Client: The target is the MIP18 family-like domain-containing protein from Chloroflexota: MSIENAIADLTSRIQGASPDAVIRIKQRNSEEATIRVYAPADHESTIKEIVQPITLSLLTENDLDVQVLVYDIATSLPPEE

The starting antibody Fv, numbered sequentially along each chain, is: VH: EVQLVESGGGVVQPGGSLRLSCAASGFTFSDYFMHWVRQAPGKGLEWVSVIGLNSGYSYYADSVKGRFSISRDDSKNSLYLQMNSLRTEDTALYYCAKQEVTFDEEDWKFHYWLDVWGQGTTVTVSS VL: QSVLTQPPSASGTPGQRVTISCSGSSSNIGYSGANWYQQLPGTAPKLLIYSNNKRPSGVPDRFSGSKSGTSASLAISGLQSEDEADYYCAAYVGGNTWVFGGGTKLTVL

Consultant: Every structure and binding change here is predicted by computation, and none is confirmed by measurement.

Client: What impact does H:L53->F, in heavy-chain CDR-H2, have on binding strength?

Consultant: Predicted strength drops sharply. H:L53 rests against the target's helical D9, and its backbone hydrogen-bonds to the target's R13. With phenylalanine, the antibody can't be placed reliably, perhaps because a rigid ring won't fit there. The starting design remains the current lead.

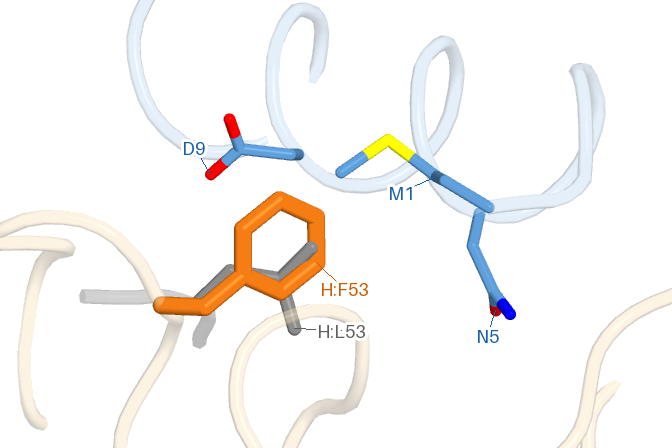
H:L53->F is shown near target M1, N5 and D9, with the old side chain gray, the new one orange and target residues blue. The close-ups each come from a single predicted structure, whose polar contacts are dashed; the text goes by what most predictions agree on, which may be fewer bonds.

Client: Do H:D31->E, H:Y32->N and H:Y59->E together improve complementarity?

Consultant: No, modelled binding worsens. Target residues, which I leave unprefixed, meet all three positions: in CDR-H1, H:D31 touches M1 and H:Y32 grazes N5, while H:Y59 in CDR-H2 hydrogen-bonds to the backbone of S12 and G16. Glutamate can't normally donate such bonds, but the variant's placement is uncertain and no single mutation can be blamed.

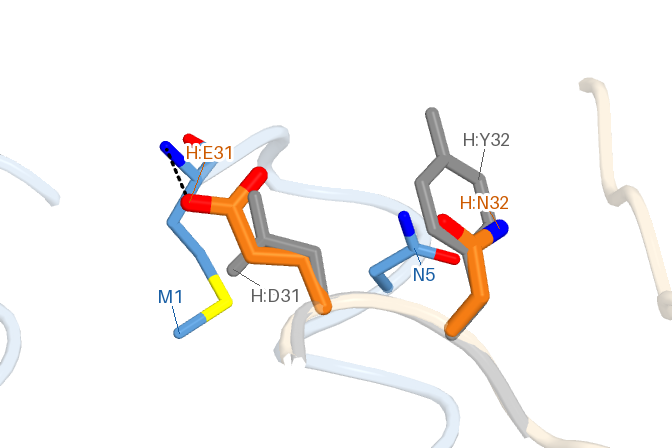
H:D31->E and H:Y32->N are shown with target M1 and N5.

Client: Does H:L53->Y improve binding, or is it a liability?

Consultant: It's a major predicted liability. Leucine's contacts with D9 and R13 give way to an unresolved binding mode. Both aromatics fare badly, suggesting that the ring is the problem and a hydroxyl doesn't compensate.

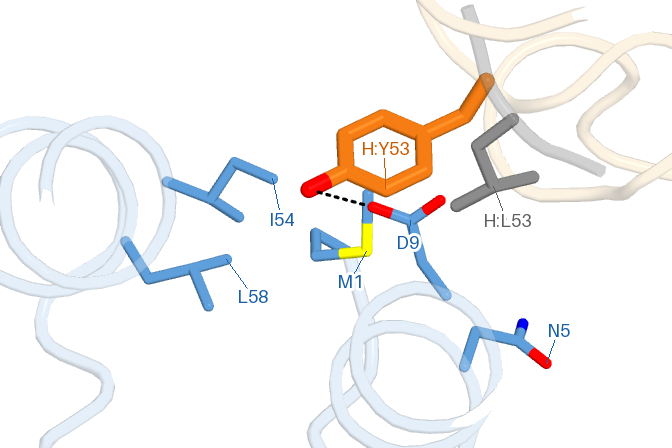
H:L53->Y is shown with target M1, N5, D9, I54 and L58.

Client: Does L:N96->L, in light-chain CDR-L3, sacrifice binding strength?

Consultant: Yes, a great deal is expected to be lost. L:N96 lies against S12 and hydrogen-bonds to Q15. Leucine is similar in size but lacks the amide, and the variant has no dependable docking arrangement. This polar patch of helix probably needs a hydrogen-bonding partner.

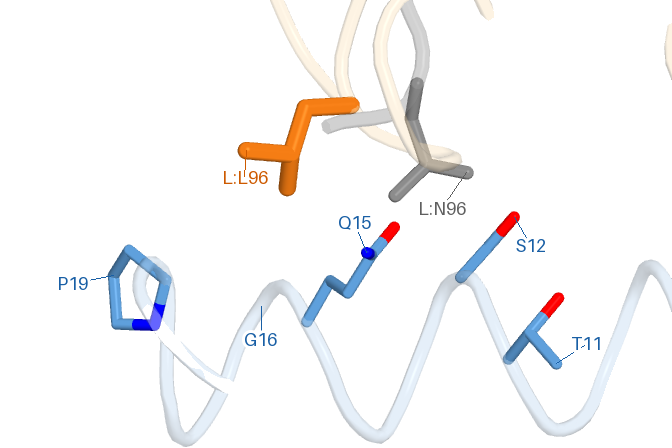
L:N96->L is shown with target T11, S12, Q15, G16 and P19.

Client: What is the impact of H:F33->Y, H:V101->R and H:F103->Q?

Consultant: Computed strength falls steeply. H:F33 in CDR-H1 covers A8, D9 and S12, while in CDR-H3, H:V101 meets E4 and N5 and H:F103 meets Q27. All three become more polar, which may spoil close packing, but the new geometry is too uncertain to say where.

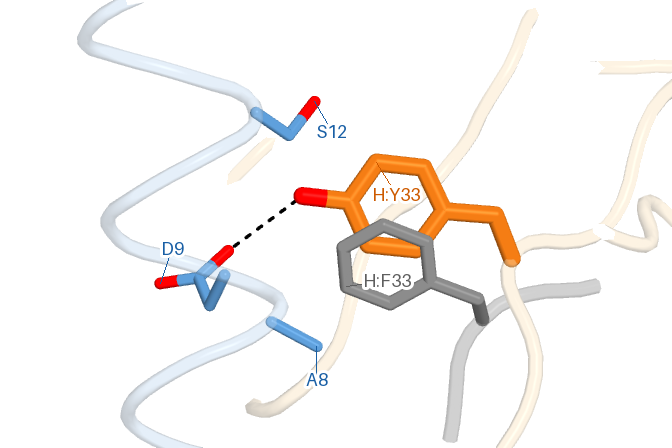
H:F33->Y is shown with target A8, D9 and S12.

Client: Does L:G94->R improve complementarity?

Consultant: Yes, predicted binding improves, and this becomes the current lead. The CDR-L3 glycine has no lasting target contact, whereas arginine just reaches A21 and V22, where a loop enters a strand. Its length may help, though such faint contacts hardly explain the gain.

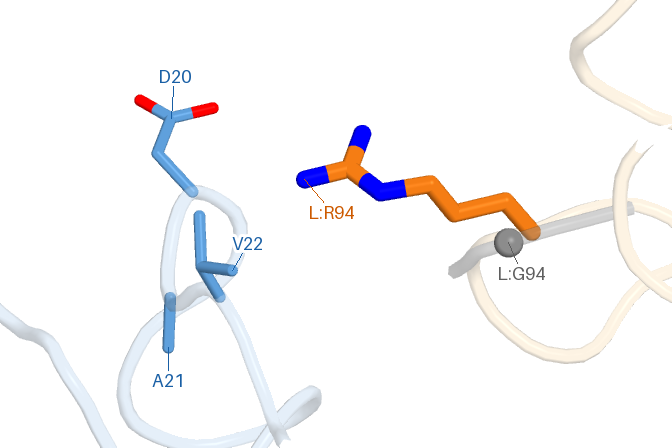
L:G94->R is shown with target D20, A21 and V22.

Client: Do H:D31->N, H:G56->E and H:T102->N help, or are they a liability?

Consultant: Together they're a serious liability in the model. In the current lead, H:D31 touches M1 and hydrogen-bonds to its backbone, H:G56 in CDR-H2 skims R13, and H:T102 in CDR-H3 skims E4. Glutamate beside R13 sounds attractive, but replacing glycine could crowd or strain the loop. With no trustworthy placement, the cause stays open.

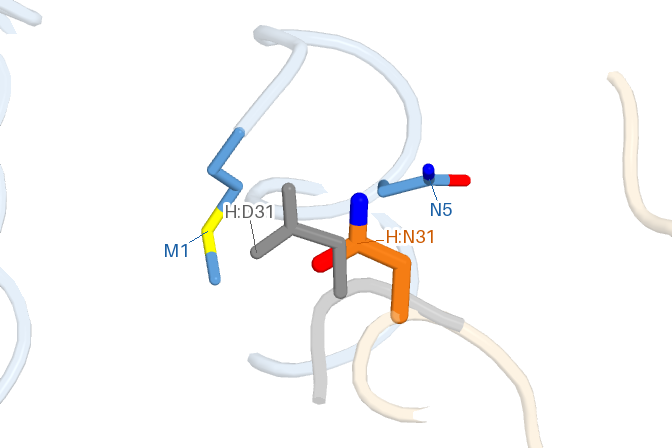
H:D31->N is shown with target M1 and N5.

Client: Do H:Y32->L, H:L53->I and L:Y31->D sacrifice strength?

Consultant: Yes, the predicted loss is large. H:L32 grazes N5 as tyrosine did. H:I53 keeps the D9 contact and the backbone bond to R13, but trades M1 for N5. In CDR-L1, L:Y31 has no persistent contact, while its aspartate replacement sits near the like-charged E81. Repulsion and isoleucine's different branching are both plausible causes.

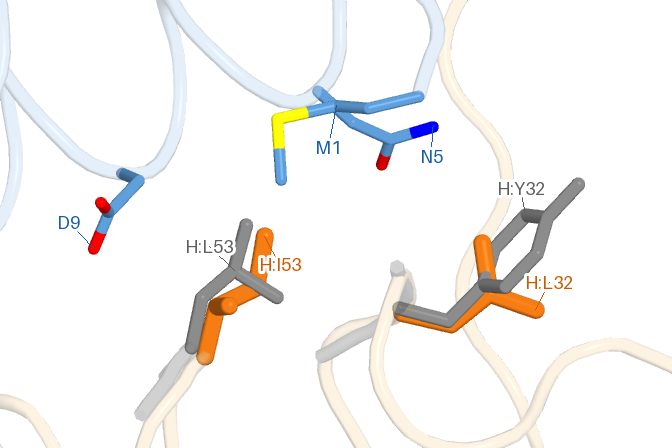
H:L53->I and H:Y32->L are shown with target M1, N5 and D9.

Client: How do H:Y32->F, H:Q99->L and H:E105->S affect strength?

Consultant: It is expected to decrease greatly, and the complex can't be modelled with confidence. H:Y32 only brushes N5, and the CDR-H3 residues H:Q99 and H:E105 have no regular target contact. The contacts don't explain this loss.

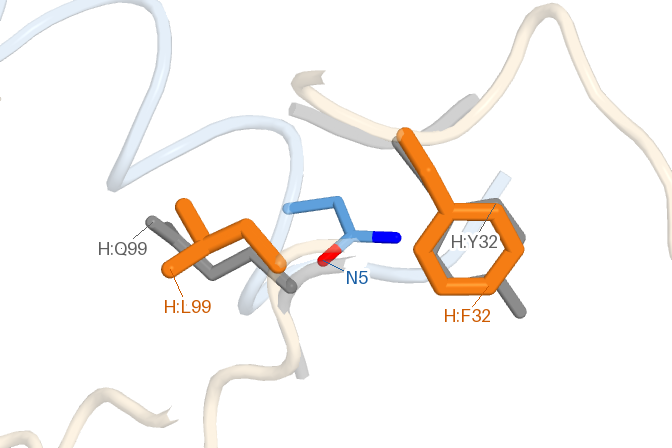
H:Y32->F and H:Q99->L are shown with target N5.

Client: Do H:V101->R, L:Y92->L and L:N96->Y improve complementarity?

Consultant: No, computed binding is far worse, with no clear placement. The mutations replace valine against E4 and N5, a CDR-L3 tyrosine grazing Q15, and the asparagine bonded to Q15. Arginine and tyrosine may be too bulky so near the helix. Both appear only in combinations, so neither is singled out.

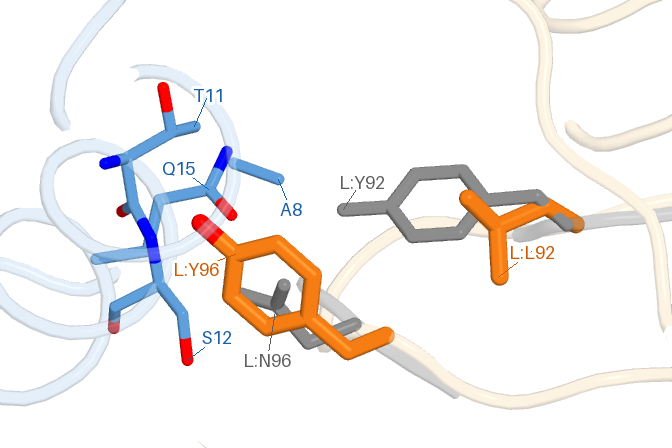
L:N96->Y and L:Y92->L are laid onto the earlier design's pose, with target A8, T11, S12 and Q15.

Client: Is H:W108->G an improvement or a liability?

Consultant: Neither; it's predicted to be about neutral. Neither tryptophan nor glycine holds a contact with the target at this CDR-H3 position, so the large ring seems dispensable. The current lead keeps tryptophan.

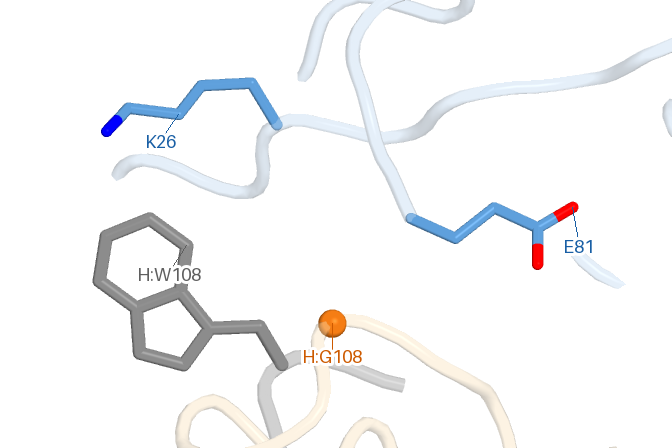
H:W108->G is shown with target K26 and E81.

Client: Do H:L53->N, H:W108->H and H:F110->W sacrifice strength?

Consultant: Yes, modelled strength falls heavily, and the binding mode becomes uncertain. H:L53 touches M1 and D9, H:W108 stays clear, and H:F110 in CDR-H3 lies against E4, I7 and I25, spanning helix and strand. Asparagine gives up hydrophobic surface and tryptophan may overfill its site, but their effects can't be separated.

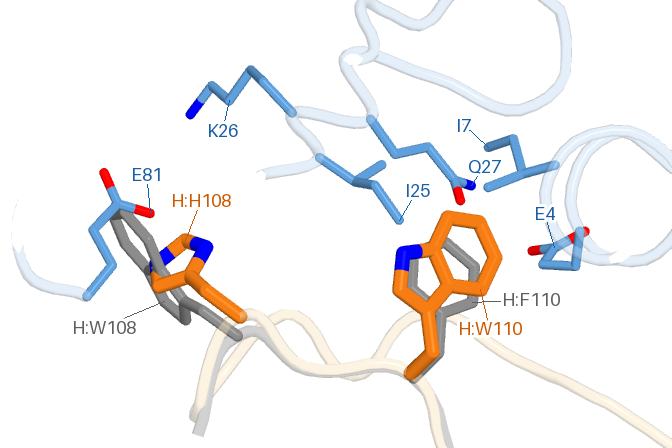
H:F110->W and H:W108->H are laid onto the earlier design's pose, with target E4, I7, I25, K26, Q27 and E81.

Client: What impact do H:F103->V, H:W108->G and H:K109->L have?

Consultant: Predicted strength increases, and all three enter the current lead. H:F103 touches Q27, whereas valine meets I25. H:G108 gains a backbone-to-backbone hydrogen bond with I25, and H:L109 rests on R24, where lysine only brushed E81.

Elsewhere, H:D31 gains a backbone bond to N5, and H:V101 and H:L110's predecessor H:F110 reach A8. H:Y59 loses both its hydrogen bonds, and H:V101 leaves N5. Smaller side chains may let CDR-H3 settle against the strand. Glycine alone was neutral, so any benefit from it appears to depend on the other mutations.

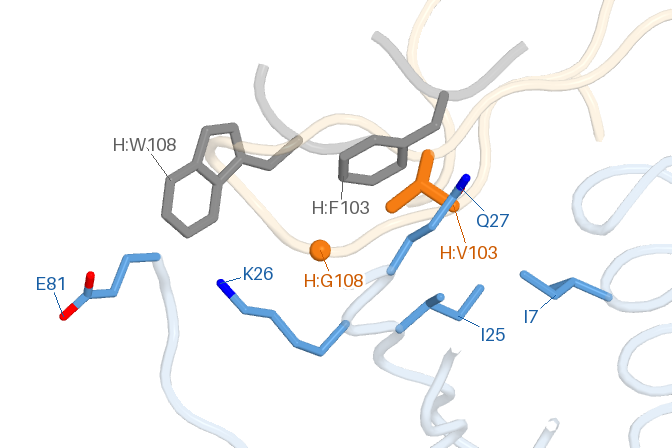
H:F103->V and H:W108->G are shown with target I7, I25, K26, Q27 and E81.

Client: Does H:F33->I improve complementarity?

Consultant: No, expected binding worsens. Phenylalanine spans A8, D9 and S12, while isoleucine reaches only A8. CDR-H2 gains contacts with M1 and D9, but L:Y31 loses its hold on V22 and I23, and L:Y92 its bond to Q15. A broad ring seems to cover this helix face better.

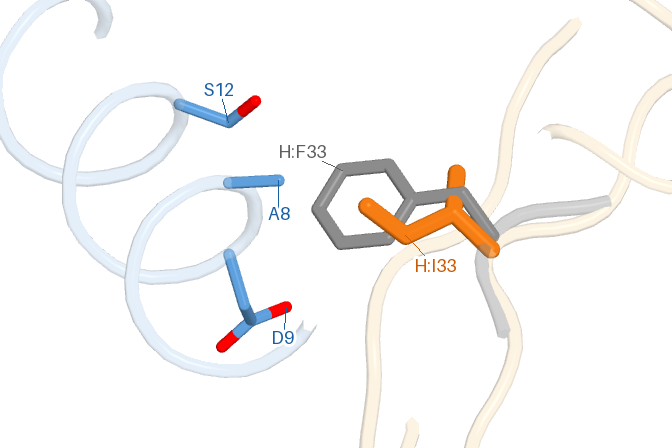
H:F33->I is shown with target A8, D9 and S12.

Client: Do H:E106->D, H:D107->T and H:F110->L improve binding, or are they a liability?

Consultant: They improve predicted binding and join the current lead. H:E106 and H:D107 both graze E81; their replacements don't, though threonine still brushes R24. H:L110 keeps phenylalanine's contacts with I7, A8 and I25 and swaps E4 for T11. H:L53 regains M1 and H:Y59 its bond to S12, while L:Y31 and L:Y92 lose their contacts with V22, I23 and Q15. Less acidic repulsion and a better-fitting leucine could both contribute.

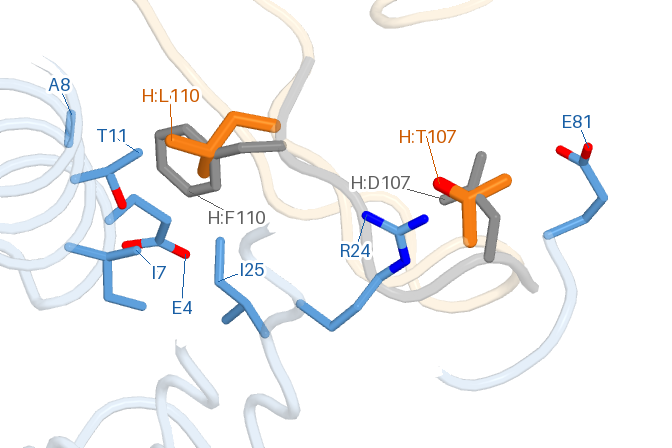
H:F110->L and H:D107->T are shown with target E4, I7, A8, T11, R24, I25 and E81.

Client: Do H:D31->N, H:Y59->H and H:V103->R sacrifice strength?

Consultant: Yes, the computed loss is large. H:N31 keeps the backbone bond to N5 but leaves M1. The shorter H:H59 loses the bond to S12, and H:Y57 comes off R13. H:R103 retains valine's contacts with I25 and Q27 and adds a bond to the I25 backbone, while L:Y92 regains Q15. The losses around the helix may outweigh these gains, though no mutation is isolated.

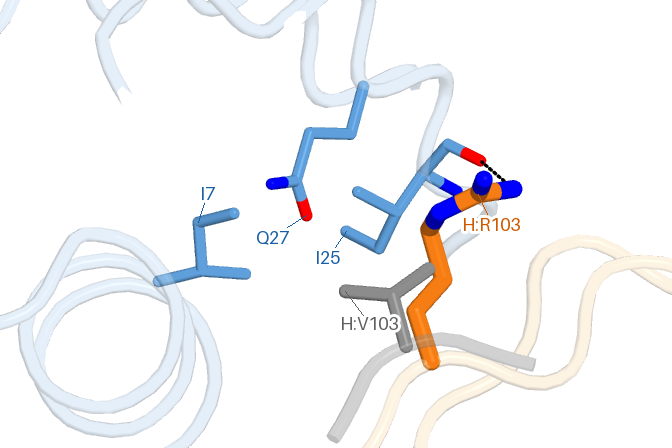
H:V103->R is shown with target I7, I25 and Q27.

Client: Which design is best overall?

Consultant: The current lead, with L:G94->R, H:F103->V, H:E106->D, H:D107->T, H:W108->G, H:K109->L and H:F110->L. It has a confidently modelled interface and is predicted to bind far better than the start: VH: EVQLVESGGGVVQPGGSLRLSCAASGFTFSDYFMHWVRQAPGKGLEWVSVIGLNSGYSYYADSVKGRFSISRDDSKNSLYLQMNSLRTEDTALYYCAKQEVTVDEDTGLLHYWLDVWGQGTTVTVSS VL: QSVLTQPPSASGTPGQRVTISCSGSSSNIGYSGANWYQQLPGTAPKLLIYSNNKRPSGVPDRFSGSKSGTSASLAISGLQSEDEADYYCAAYVRGNTWVFGGGTKLTVL

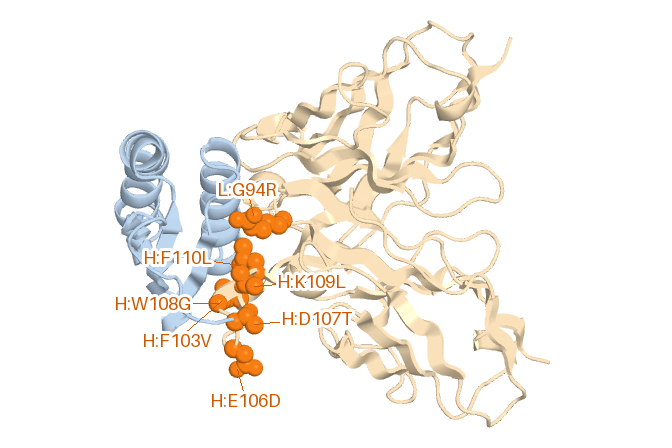
The whole final complex is shown with the target pale blue, the binder pale orange and side chains that differ from the start as orange spheres.

Client: What does this target want from a binder?

Consultant: Along the helix, the predictions favor an aromatic H:F33 over A8, D9 and S12, leucine at H:53 against M1 and D9, and a polar L:N96 bonding to the S12 backbone. The best design also keeps H:D31 by M1 and N5, a small H:V101 on E4 and A8, and H:Y57 and H:Y59 around S12, R13 and G16.

Along the strand, they favor a compact, largely nonpolar CDR-H3 as a set: H:V103 on I25 and Q27, H:G108 bonding to the I25 backbone, H:L109 on R24, and H:L110 between I7 and I25. A long hydrogen-bond donor suits L:94, whose arginine ends up bonded to the backbone of D20 and A21.

They disfavor aromatics at H:53, isoleucine at H:33 and leucine at L:96. Less certainly, since the evidence comes from combined mutations, they argue against arginine at H:101, tryptophan at H:110, replacing H:D31 or H:Y59, and acidic side chains near E81.